# A nanobody against a Nocardioides DUF2783 protein

The starting design is a 126-residue nanobody with no reliably modelled position on its target, a DUF2783 domain-containing protein from Nocardioides. Every structure and binding outcome here comes from computation, not experiment.

Target sequence: MNTTTETSRGLSSAELDELYSLLSAGLTAAGDEQTSMVLARLALLLMHEVGDKERVHAAIQDALAPW

Starting nanobody: QVQLVESGGGLVQAGGSLRLSCAVSGRTDGIYQAGWFRQAPGKEREFVATIIVLDGSTLYADSVKGRFTISRDTAKNMVFLQMNSLKIEDTALYYCAVKKLRSRGSEPGRHLISYWGQGTQVTVSS

Predicted complex (target, then binder):
Amino acid sequence: MNTTTETSRGLSSAELDELYSLLSAGLTAAGDEQTSMVLARLALLLMHEVGDKERVHAAIQDALAPW
Amino acid sequence: QVQLVESGGGLVQAGGSLRLSCAVSGRTDGIYQAGWFRQAPGKEREFVATIIVLDGSTLYADSVKGRFTISRDTAKNMVFLQMNSLKIEDTALYYCAVKKLRSRGSEPGRHLISYWGQGTQVTVSS
């Protein structure tokens, strides 16, 4: 049983591609006017799943960082 | 792990048009955003345009709105910049860039990584 300090596991390349495709298809089905609301809800759900303030804060900063 | 090669630059008269292309290769899964930037001699690199892969939404610098259009061909991993009504002040080295979500790894720090091309020169003459 591999219990250790919480570390980011990340998604594999294959997992990311599959999940990205699923999300893209779902957004297309929901329509352009719903995209922002769906993504906002998804972000909140993912924040809940992460469950760690510092990790979520770092992710928000990363998302806002310029190129 | 990701390579970007820009092409399509050149010399053009003011008022003319050019289309820049960016070929993206390597580990391209997880790319979620592409963009174009430019740098004139003696100036800082500045944002030109970006496109979000997920929904195709775009954002442009005010100086190019209505004249430049970013687009992409997902099947071919290509990013384009159509530049119309070119002005002398558009003269610059134009860079393609992409942002990718890092796949599983142990590296600390940010997970949204940028990759840059070497640039293609656009020169607008009067």

Numbering runs sequentially along each chain, not by an antibody scheme. Residues belong to the nanobody unless marked as the target's. Each round modifies the working design, the best so far.

## The binding loops: CDR1, CDR2 and CDR3

Q: Round 1 changes glycine 30 to leucine in CDR1, where no contacts are established. What does this do to predicted affinity?

A: It leaves it about unchanged. The nanobody still has no dependable placement.

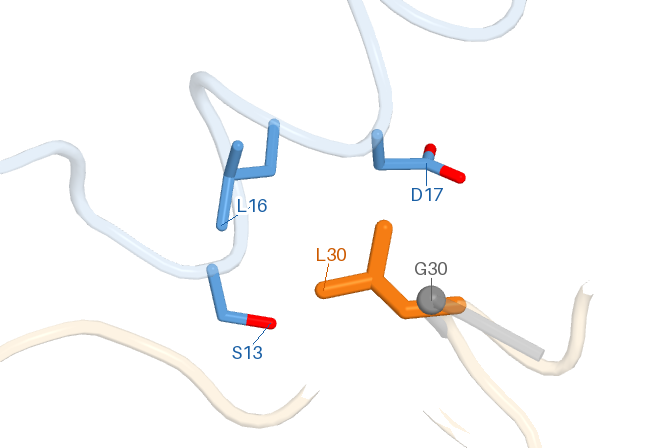
Glycine 30 to leucine near target Ser13, Leu16 and Asp17, with the old side chain gray, the new orange and target residues blue. Each close-up shows one of several predicted models, with close polar atoms joined by dashes; some don't hold up in repeat predictions, and the text doesn't count them.

Q: Round 2 changes glutamine 33 to arginine, threonine 50 to tyrosine, leucine 54 to tryptophan and alanine 97 to aspartate, all without known partners. Is predicted binding impaired?

A: Yes, impaired. No trustworthy interface emerges to show why.

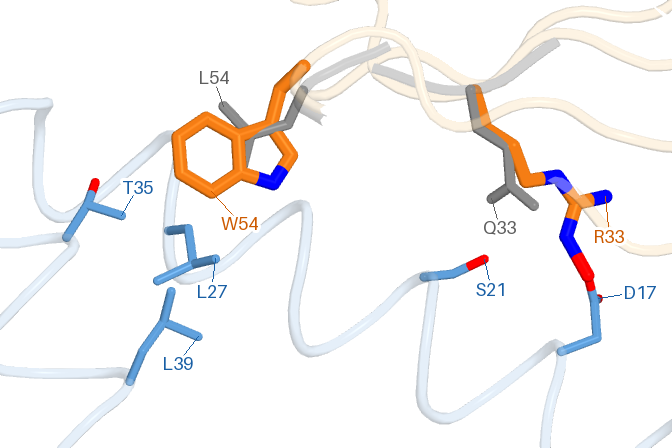
Leucine 54 to tryptophan and glutamine 33 to arginine near target Asp17, Leu27 and Leu39, the old binder overlaid on the new pose.

Q: Round 3 changes aspartate 29 to glutamine, alanine 97 to phenylalanine and histidine 111 to lysine, again without known partners. Does this improve or spoil modelled binding?

A: It spoils it. Placement stays uncertain, so the cause does too.

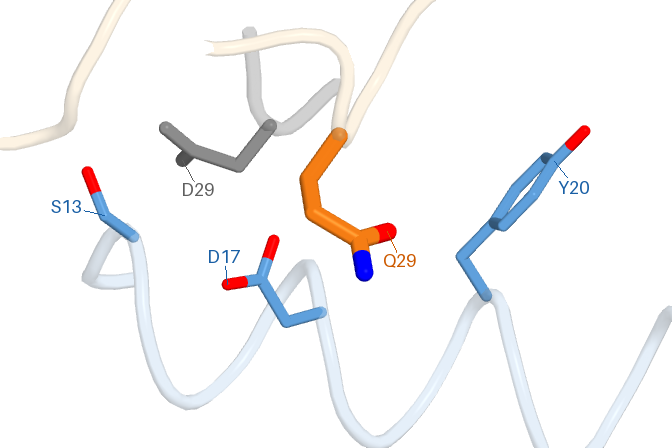
Aspartate 29 to glutamine near target Ser13, Asp17 and Tyr20.

Q: Round 4 changes threonine 50 to serine, arginine 104 to tyrosine and leucine 112 to phenylalanine in the still unplaced nanobody. Is it true that predicted binding is unaffected?

A: Yes, essentially. Phe112 rests against target Asp62, Tyr104 grazes target Glu6 and Ser8, and Ser50 finds no steady partner, perhaps too little contact to matter.

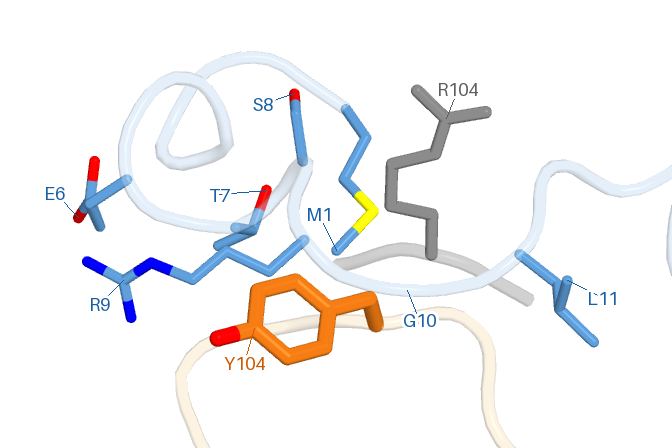
Arginine 104 to tyrosine beside target Glu6, Ser8 and Arg9.

Q: Round 5 changes serine 103 to histidine, arginine 104 to serine and serine 114 to valine, CDR3 positions without established contacts. True or false: modelled binding strengthens.

A: False; it is essentially unchanged, and the docking remains unresolved.

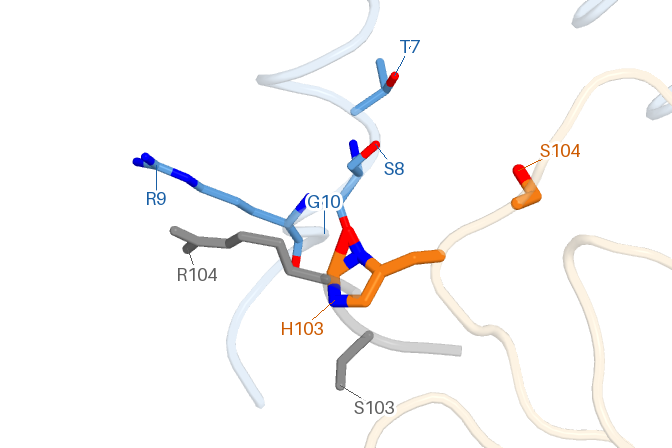
Arginine 104 to serine and serine 103 to histidine near target Ser8, Arg9 and Gly10, the old binder overlaid on the new pose.

Q: Round 6 changes valine 53 to isoleucine, leucine 101 to methionine and arginine 110 to serine, none with known partners. Is predicted binding better, worse or the same?

A: About the same, so the starting sequence remains the working design. Ile53 hydrogen-bonds to target Tyr20 through its backbone, which needs no particular side chain. Met101 and Ser110 make no lasting contact.

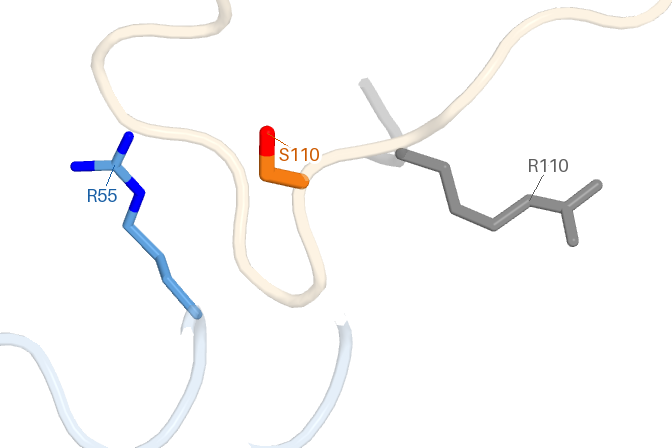
Arginine 110 to serine near target Arg55, the old binder overlaid on the new pose.

Q: Round 7 changes alanine 34 to methionine, leucine 54 to isoleucine, serine 106 to valine and serine 114 to glutamate, all previously unplaced. What happens to predicted affinity?

A: It rises, and all four substitutions are carried forward. Ile54 nestles against target Tyr20, Leu23, Ser24 and Leu27, a largely hydrophobic helical face that should suit a branched nonpolar side chain. Met34 and Glu114 brush target Trp67, and Val106 brushes target Ser13. None can be credited separately.

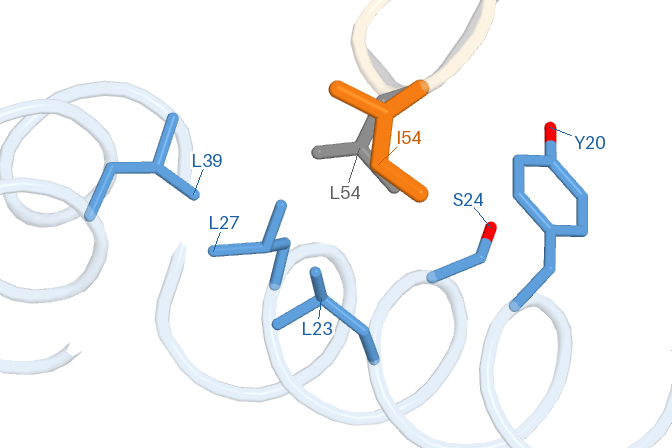
Leucine 54 to isoleucine among target Tyr20, Leu23, Ser24 and Leu27.

## Around target Trp67

Q: Round 8 changes alanine 97 to asparagine, arginine 102 to tryptophan and leucine 112 to phenylalanine. Ala97 packs against target Trp67, Arg102 hydrogen-bonds to target Arg9's backbone, and Leu112 lies against target Asp62. Is predicted binding impaired?

A: Yes, severely, and the placement becomes unreliable. Crowding the tryptophan with a polar amide or losing the arginine's hydrogen bond could each contribute.

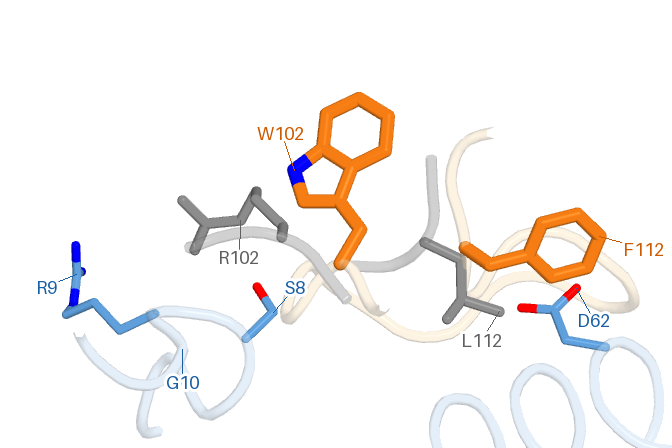
Arginine 102 to tryptophan and leucine 112 to phenylalanine near target Arg9 and Asp62, overlaid on the earlier pose.

Q: Round 9 changes glycine 35 to isoleucine. The glycine only skims target Trp67. Does this improve or spoil modelled binding?

A: It spoils it badly, leaving no dependable docking. Glycine probably provides room for the target's large indole ring, room that isoleucine would fill.

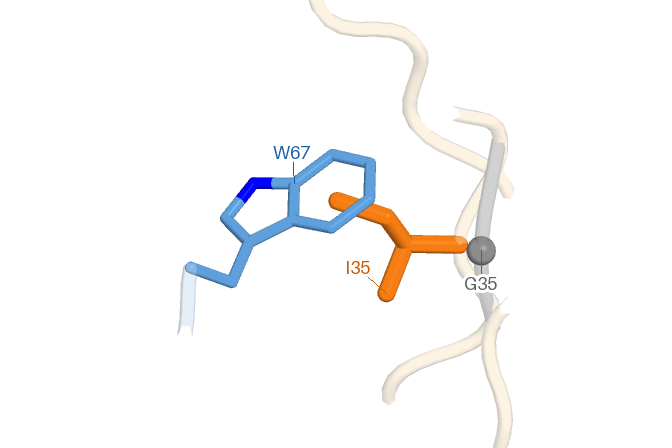
Glycine 35 to isoleucine beside target Trp67, overlaid on the earlier pose.

## CDR1 and its neighbours

Q: Round 10 changes aspartate 29 to serine. The aspartate touches and hydrogen-bonds to target Ser13. Is it true that predicted binding is unaffected?

A: No, it rises sharply, and Ser29 joins the working design. It still touches target Ser13 and now hydrogen-bonds to target Asp17. A small neutral hydroxyl plausibly suits that acidic neighbour, which would repel aspartate. The gain comes despite lost hydrogen bonds from Arg27 to target Ser13 and His111 to target Asp62, and looser packing of Leu101 on target Leu16.

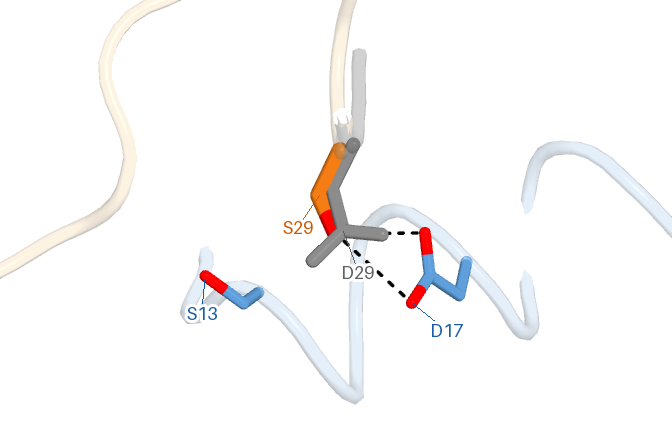
Aspartate 29 to serine beside target Ser13 and Asp17.

Q: Round 11 revisits glycine 30 to leucine, with the glycine now grazing target Leu16. True or false: modelled binding strengthens.

A: False; it weakens. Leu30 packs against target Leu16 and Asp17, while Ile54 gains target Leu27 and Asp55 gains target Thr35. However, Ser29 loses its contacts and Ser103 its hydrogen bond to target Ser13. Those polar losses seem to outweigh the added packing.

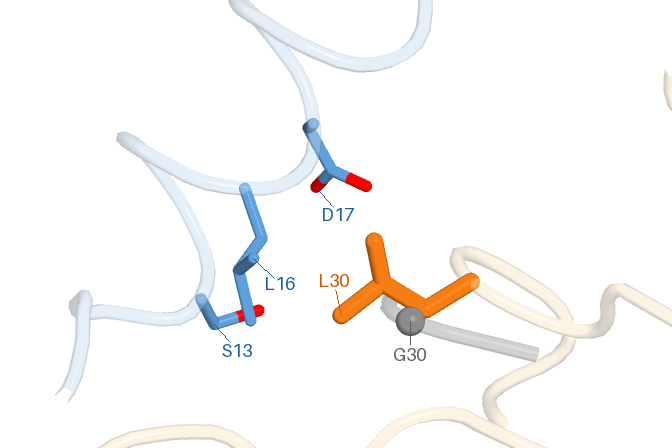
Glycine 30 to leucine beside target Ser13, Leu16 and Asp17.

Q: Round 12 changes methionine 34 to tyrosine, lysine 99 to tryptophan and arginine 104 to glutamate. Met34 brushes target Trp67, while Lys99 packs against it and hydrogen-bonds to its backbone. Arg104 lies along target Arg9 to Ser12, hydrogen-bonding to the backbone there, and forms a salt bridge with target Glu15. Is predicted binding better, worse or the same?

A: Far worse, with no reliable placement. Glu104 may repel target Glu15, and two new aromatics may crowd target Trp67, but these effects cannot be separated.

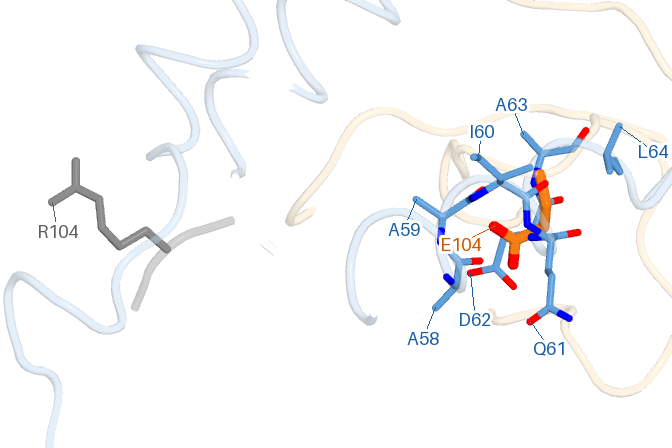
Arginine 104 to glutamate with target Ala58 through Leu64, overlaid on the earlier pose.

Q: Round 13 changes tyrosine 32 to leucine. The tyrosine has no steady target contact. What happens to predicted affinity?

A: It falls steeply, and the nanobody shifts. Leu32 just reaches target Tyr20. Gln33 and Lys99 lose hydrogen bonds to the backbone of target Pro66 and Trp67, respectively, and Thr50 leaves that tryptophan. New contacts with target Leu16, Asp62 and Ala65 do not compensate. Tyr32 may support the loops' shape without touching the target.

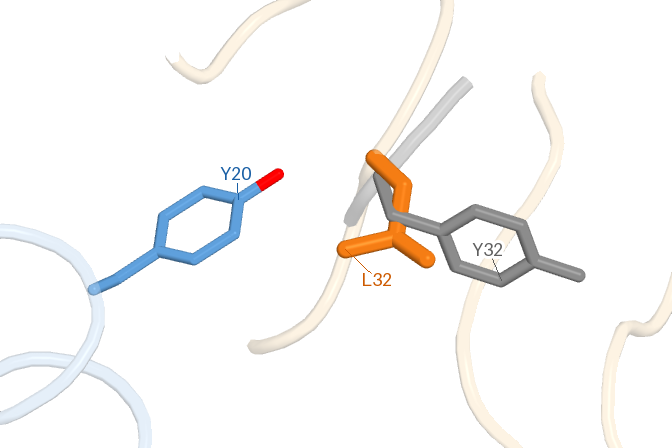
Tyrosine 32 to leucine near target Tyr20.

Q: Round 14 changes glutamine 33 to lysine, threonine 50 to aspartate and leucine 101 to serine. Gln33 and Thr50 flank target Trp67, Gln33 hydrogen-bonds to target Pro66's backbone, and Leu101 grazes target Leu16. Is predicted binding impaired?

A: Yes, heavily, and the docking becomes uncertain. Burying new charges against the indole may be costly, as may removing Leu101's nonpolar surface.

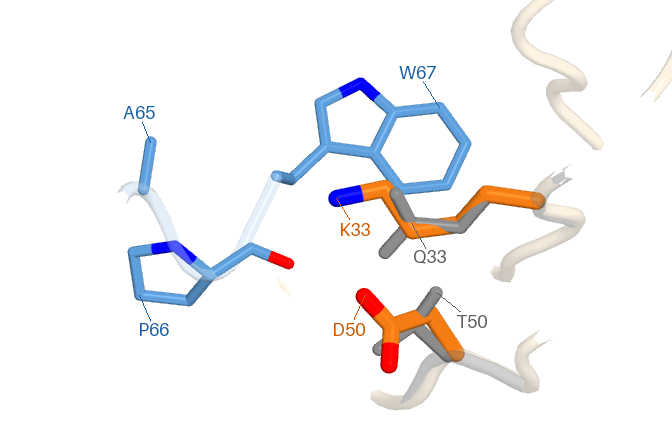
Glutamine 33 to lysine and threonine 50 to aspartate near target Ala65, Pro66 and Trp67, overlaid on the earlier pose.

## CDR3 and the surrounding contacts

Q: Round 15 changes serine 29 to aspartate, serine 103 to threonine, arginine 104 to lysine and glutamate 114 to arginine. Ser29, Ser103 and Glu114 hydrogen-bond to target Asp17, Ser13 and Trp67, respectively, and Arg104 grips the target's N-terminal loop. Does this improve or spoil modelled binding?

A: It spoils it greatly. Those three hydrogen bonds disappear, though Asp29 bonds to target Ser13. Lys104 keeps its backbone pairing with target Leu11 but loses the bond to target Gly10 and the salt bridge. His111 and Trp116 gain contacts to no avail. Undoing round 10 could by itself explain much of the drop.

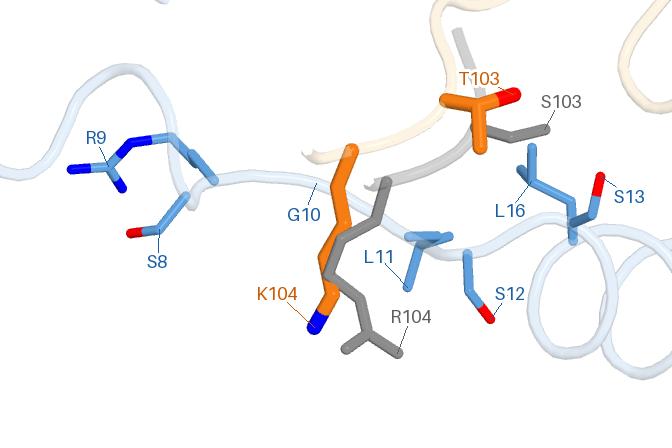
Arginine 104 to lysine and serine 103 to threonine along target Ser8 through Ser13.

Q: Round 16 changes isoleucine 54 to arginine, alanine 97 to glutamate and leucine 101 to tyrosine. These touch, respectively, the helical face around target Leu23, target Trp67 and, lightly, target Leu16. Is it true that predicted binding is unaffected?

A: No, it drops sharply, and no dependable placement survives. Putting larger, charged side chains against two hydrophobic surfaces is a plausible cause.

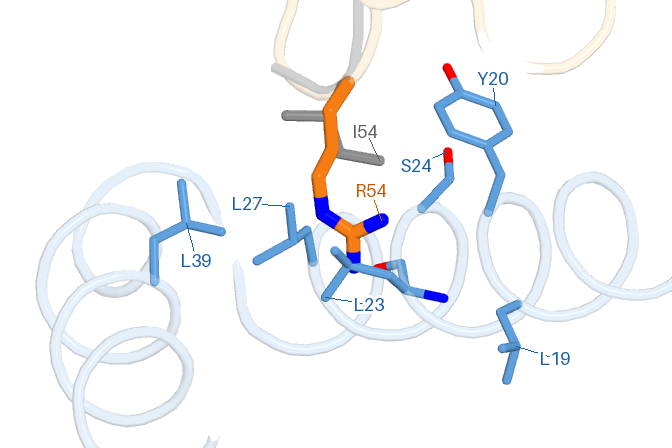
Isoleucine 54 to arginine near target Tyr20, Leu23 and Leu27, overlaid on the earlier pose.

Q: Round 17 changes glycine 105 to tryptophan. The glycine has no lasting target contact. True or false: modelled binding strengthens.

A: False; it weakens. Trp105 packs against target Arg9 and Arg55, but Ser103 loses its bond to target Ser13, and Arg104 loses its hold on target Arg9 and Gly10. Glycine's flexibility probably helps these neighbours settle.

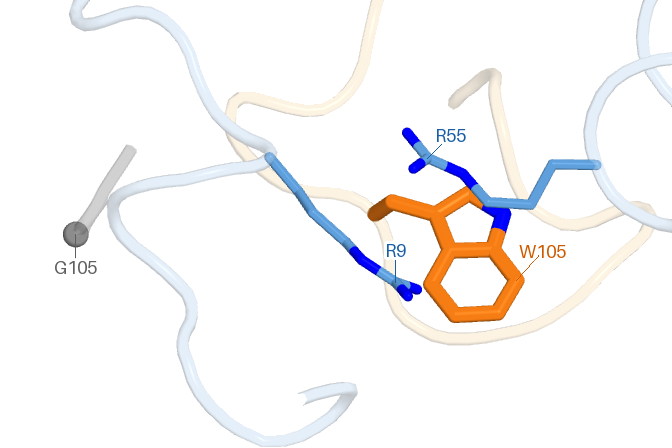
Glycine 105 to tryptophan beside target Arg9 and Arg55, the old binder overlaid on the new pose.

Q: Round 18 changes glycine 30 to leucine, valine 53 to tryptophan and serine 103 to proline. Gly30 grazes target Leu16, Val53 packs against target Tyr20, and Ser103 hydrogen-bonds to target Ser13. Is predicted binding better, worse or the same?

A: Better, and all three are kept. Leu30 repeats its round 11 packing, with the same gains at Ile54 and Asp55 and losses at Ser29. Pro103 packs against target Ser13 and Leu16, and Leu101 closes on that leucine too. Trp53 only brushes target Tyr20, and Arg104 leaves target Arg9. Since Leu30 alone lowers predicted binding, its companions matter. Proline may supply packing where serine's hydrogen bond would be lost anyway, though neither companion is tested alone.

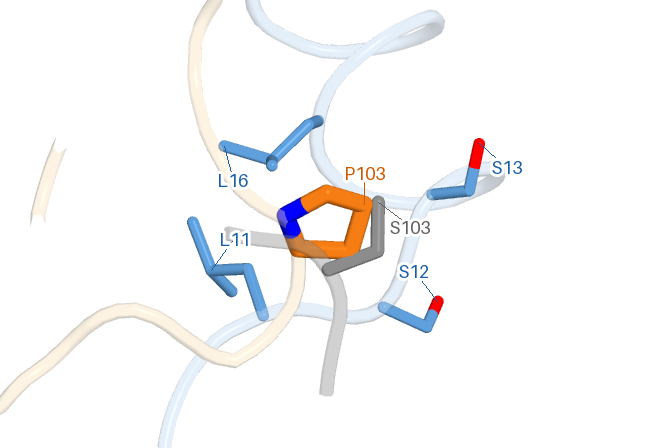
Serine 103 to proline beside target Leu11, Ser12, Ser13 and Leu16.

Q: Round 19 changes glycine 35 to tyrosine, valine 98 to tryptophan and lysine 99 to isoleucine. Gly35 and Val98 skim target Trp67, while Lys99 packs against it and bonds to its backbone. What happens to predicted affinity?

A: It falls steeply, and the placement becomes unreliable. Bulk at position 35 may again block the indole, and isoleucine cannot replace lysine's side-chain hydrogen bonding.

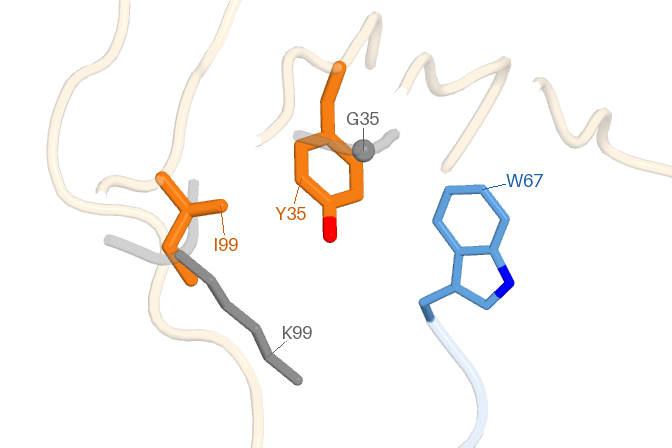
Lysine 99 to isoleucine and glycine 35 to tyrosine around target Trp67, overlaid on the earlier pose.

## The interface as a whole

The best design is that of round 18, which also carries the substitutions of rounds 7 and 10. Its interface is confidently modelled, and its predicted binding is far better than the starting design's.

Final nanobody: QVQLVESGGGLVQAGGSLRLSCAVSGRTSLIYQMGWFRQAPGKEREFVATIIWIDGSTLYADSVKGRFTISRDTAKNMVFLQMNSLKIEDTALYYCAVKKLRPRGVEPGRHLIEYWGQGTQVTVSS

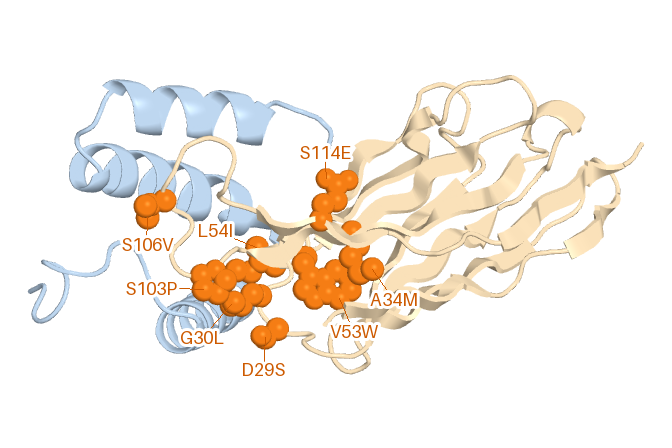
The final complex, target pale blue and nanobody pale orange, with side chains that differ from the start as orange spheres.

The predictions favor a snug pocket for target Trp67, lined by Gln33, Phe37, Thr50, Ala97, Lys99 and Glu114, with glycine leaving room at 35. Gln33, Lys99 and Glu114 supply hydrogen bonds to the target's C-terminal end.

Along the target helix from Ser13 to Leu27, they favor nonpolar packing from Ile54, Leu101 and Pro103, with Leu30 only alongside the other round 18 substitutions. Position 29, near target Asp17, does better with neutral serine than aspartate before Leu30 is added. Arg104 holds the target's N-terminal loop through packing and hydrogen bonds.

Single substitutions argue against bulk at 35 or 105 and against trading Tyr32 for leucine. Combined substitutions suggest, less firmly, avoiding new charges at 33, 50, 54 and 97, and keeping Lys99 and Arg104.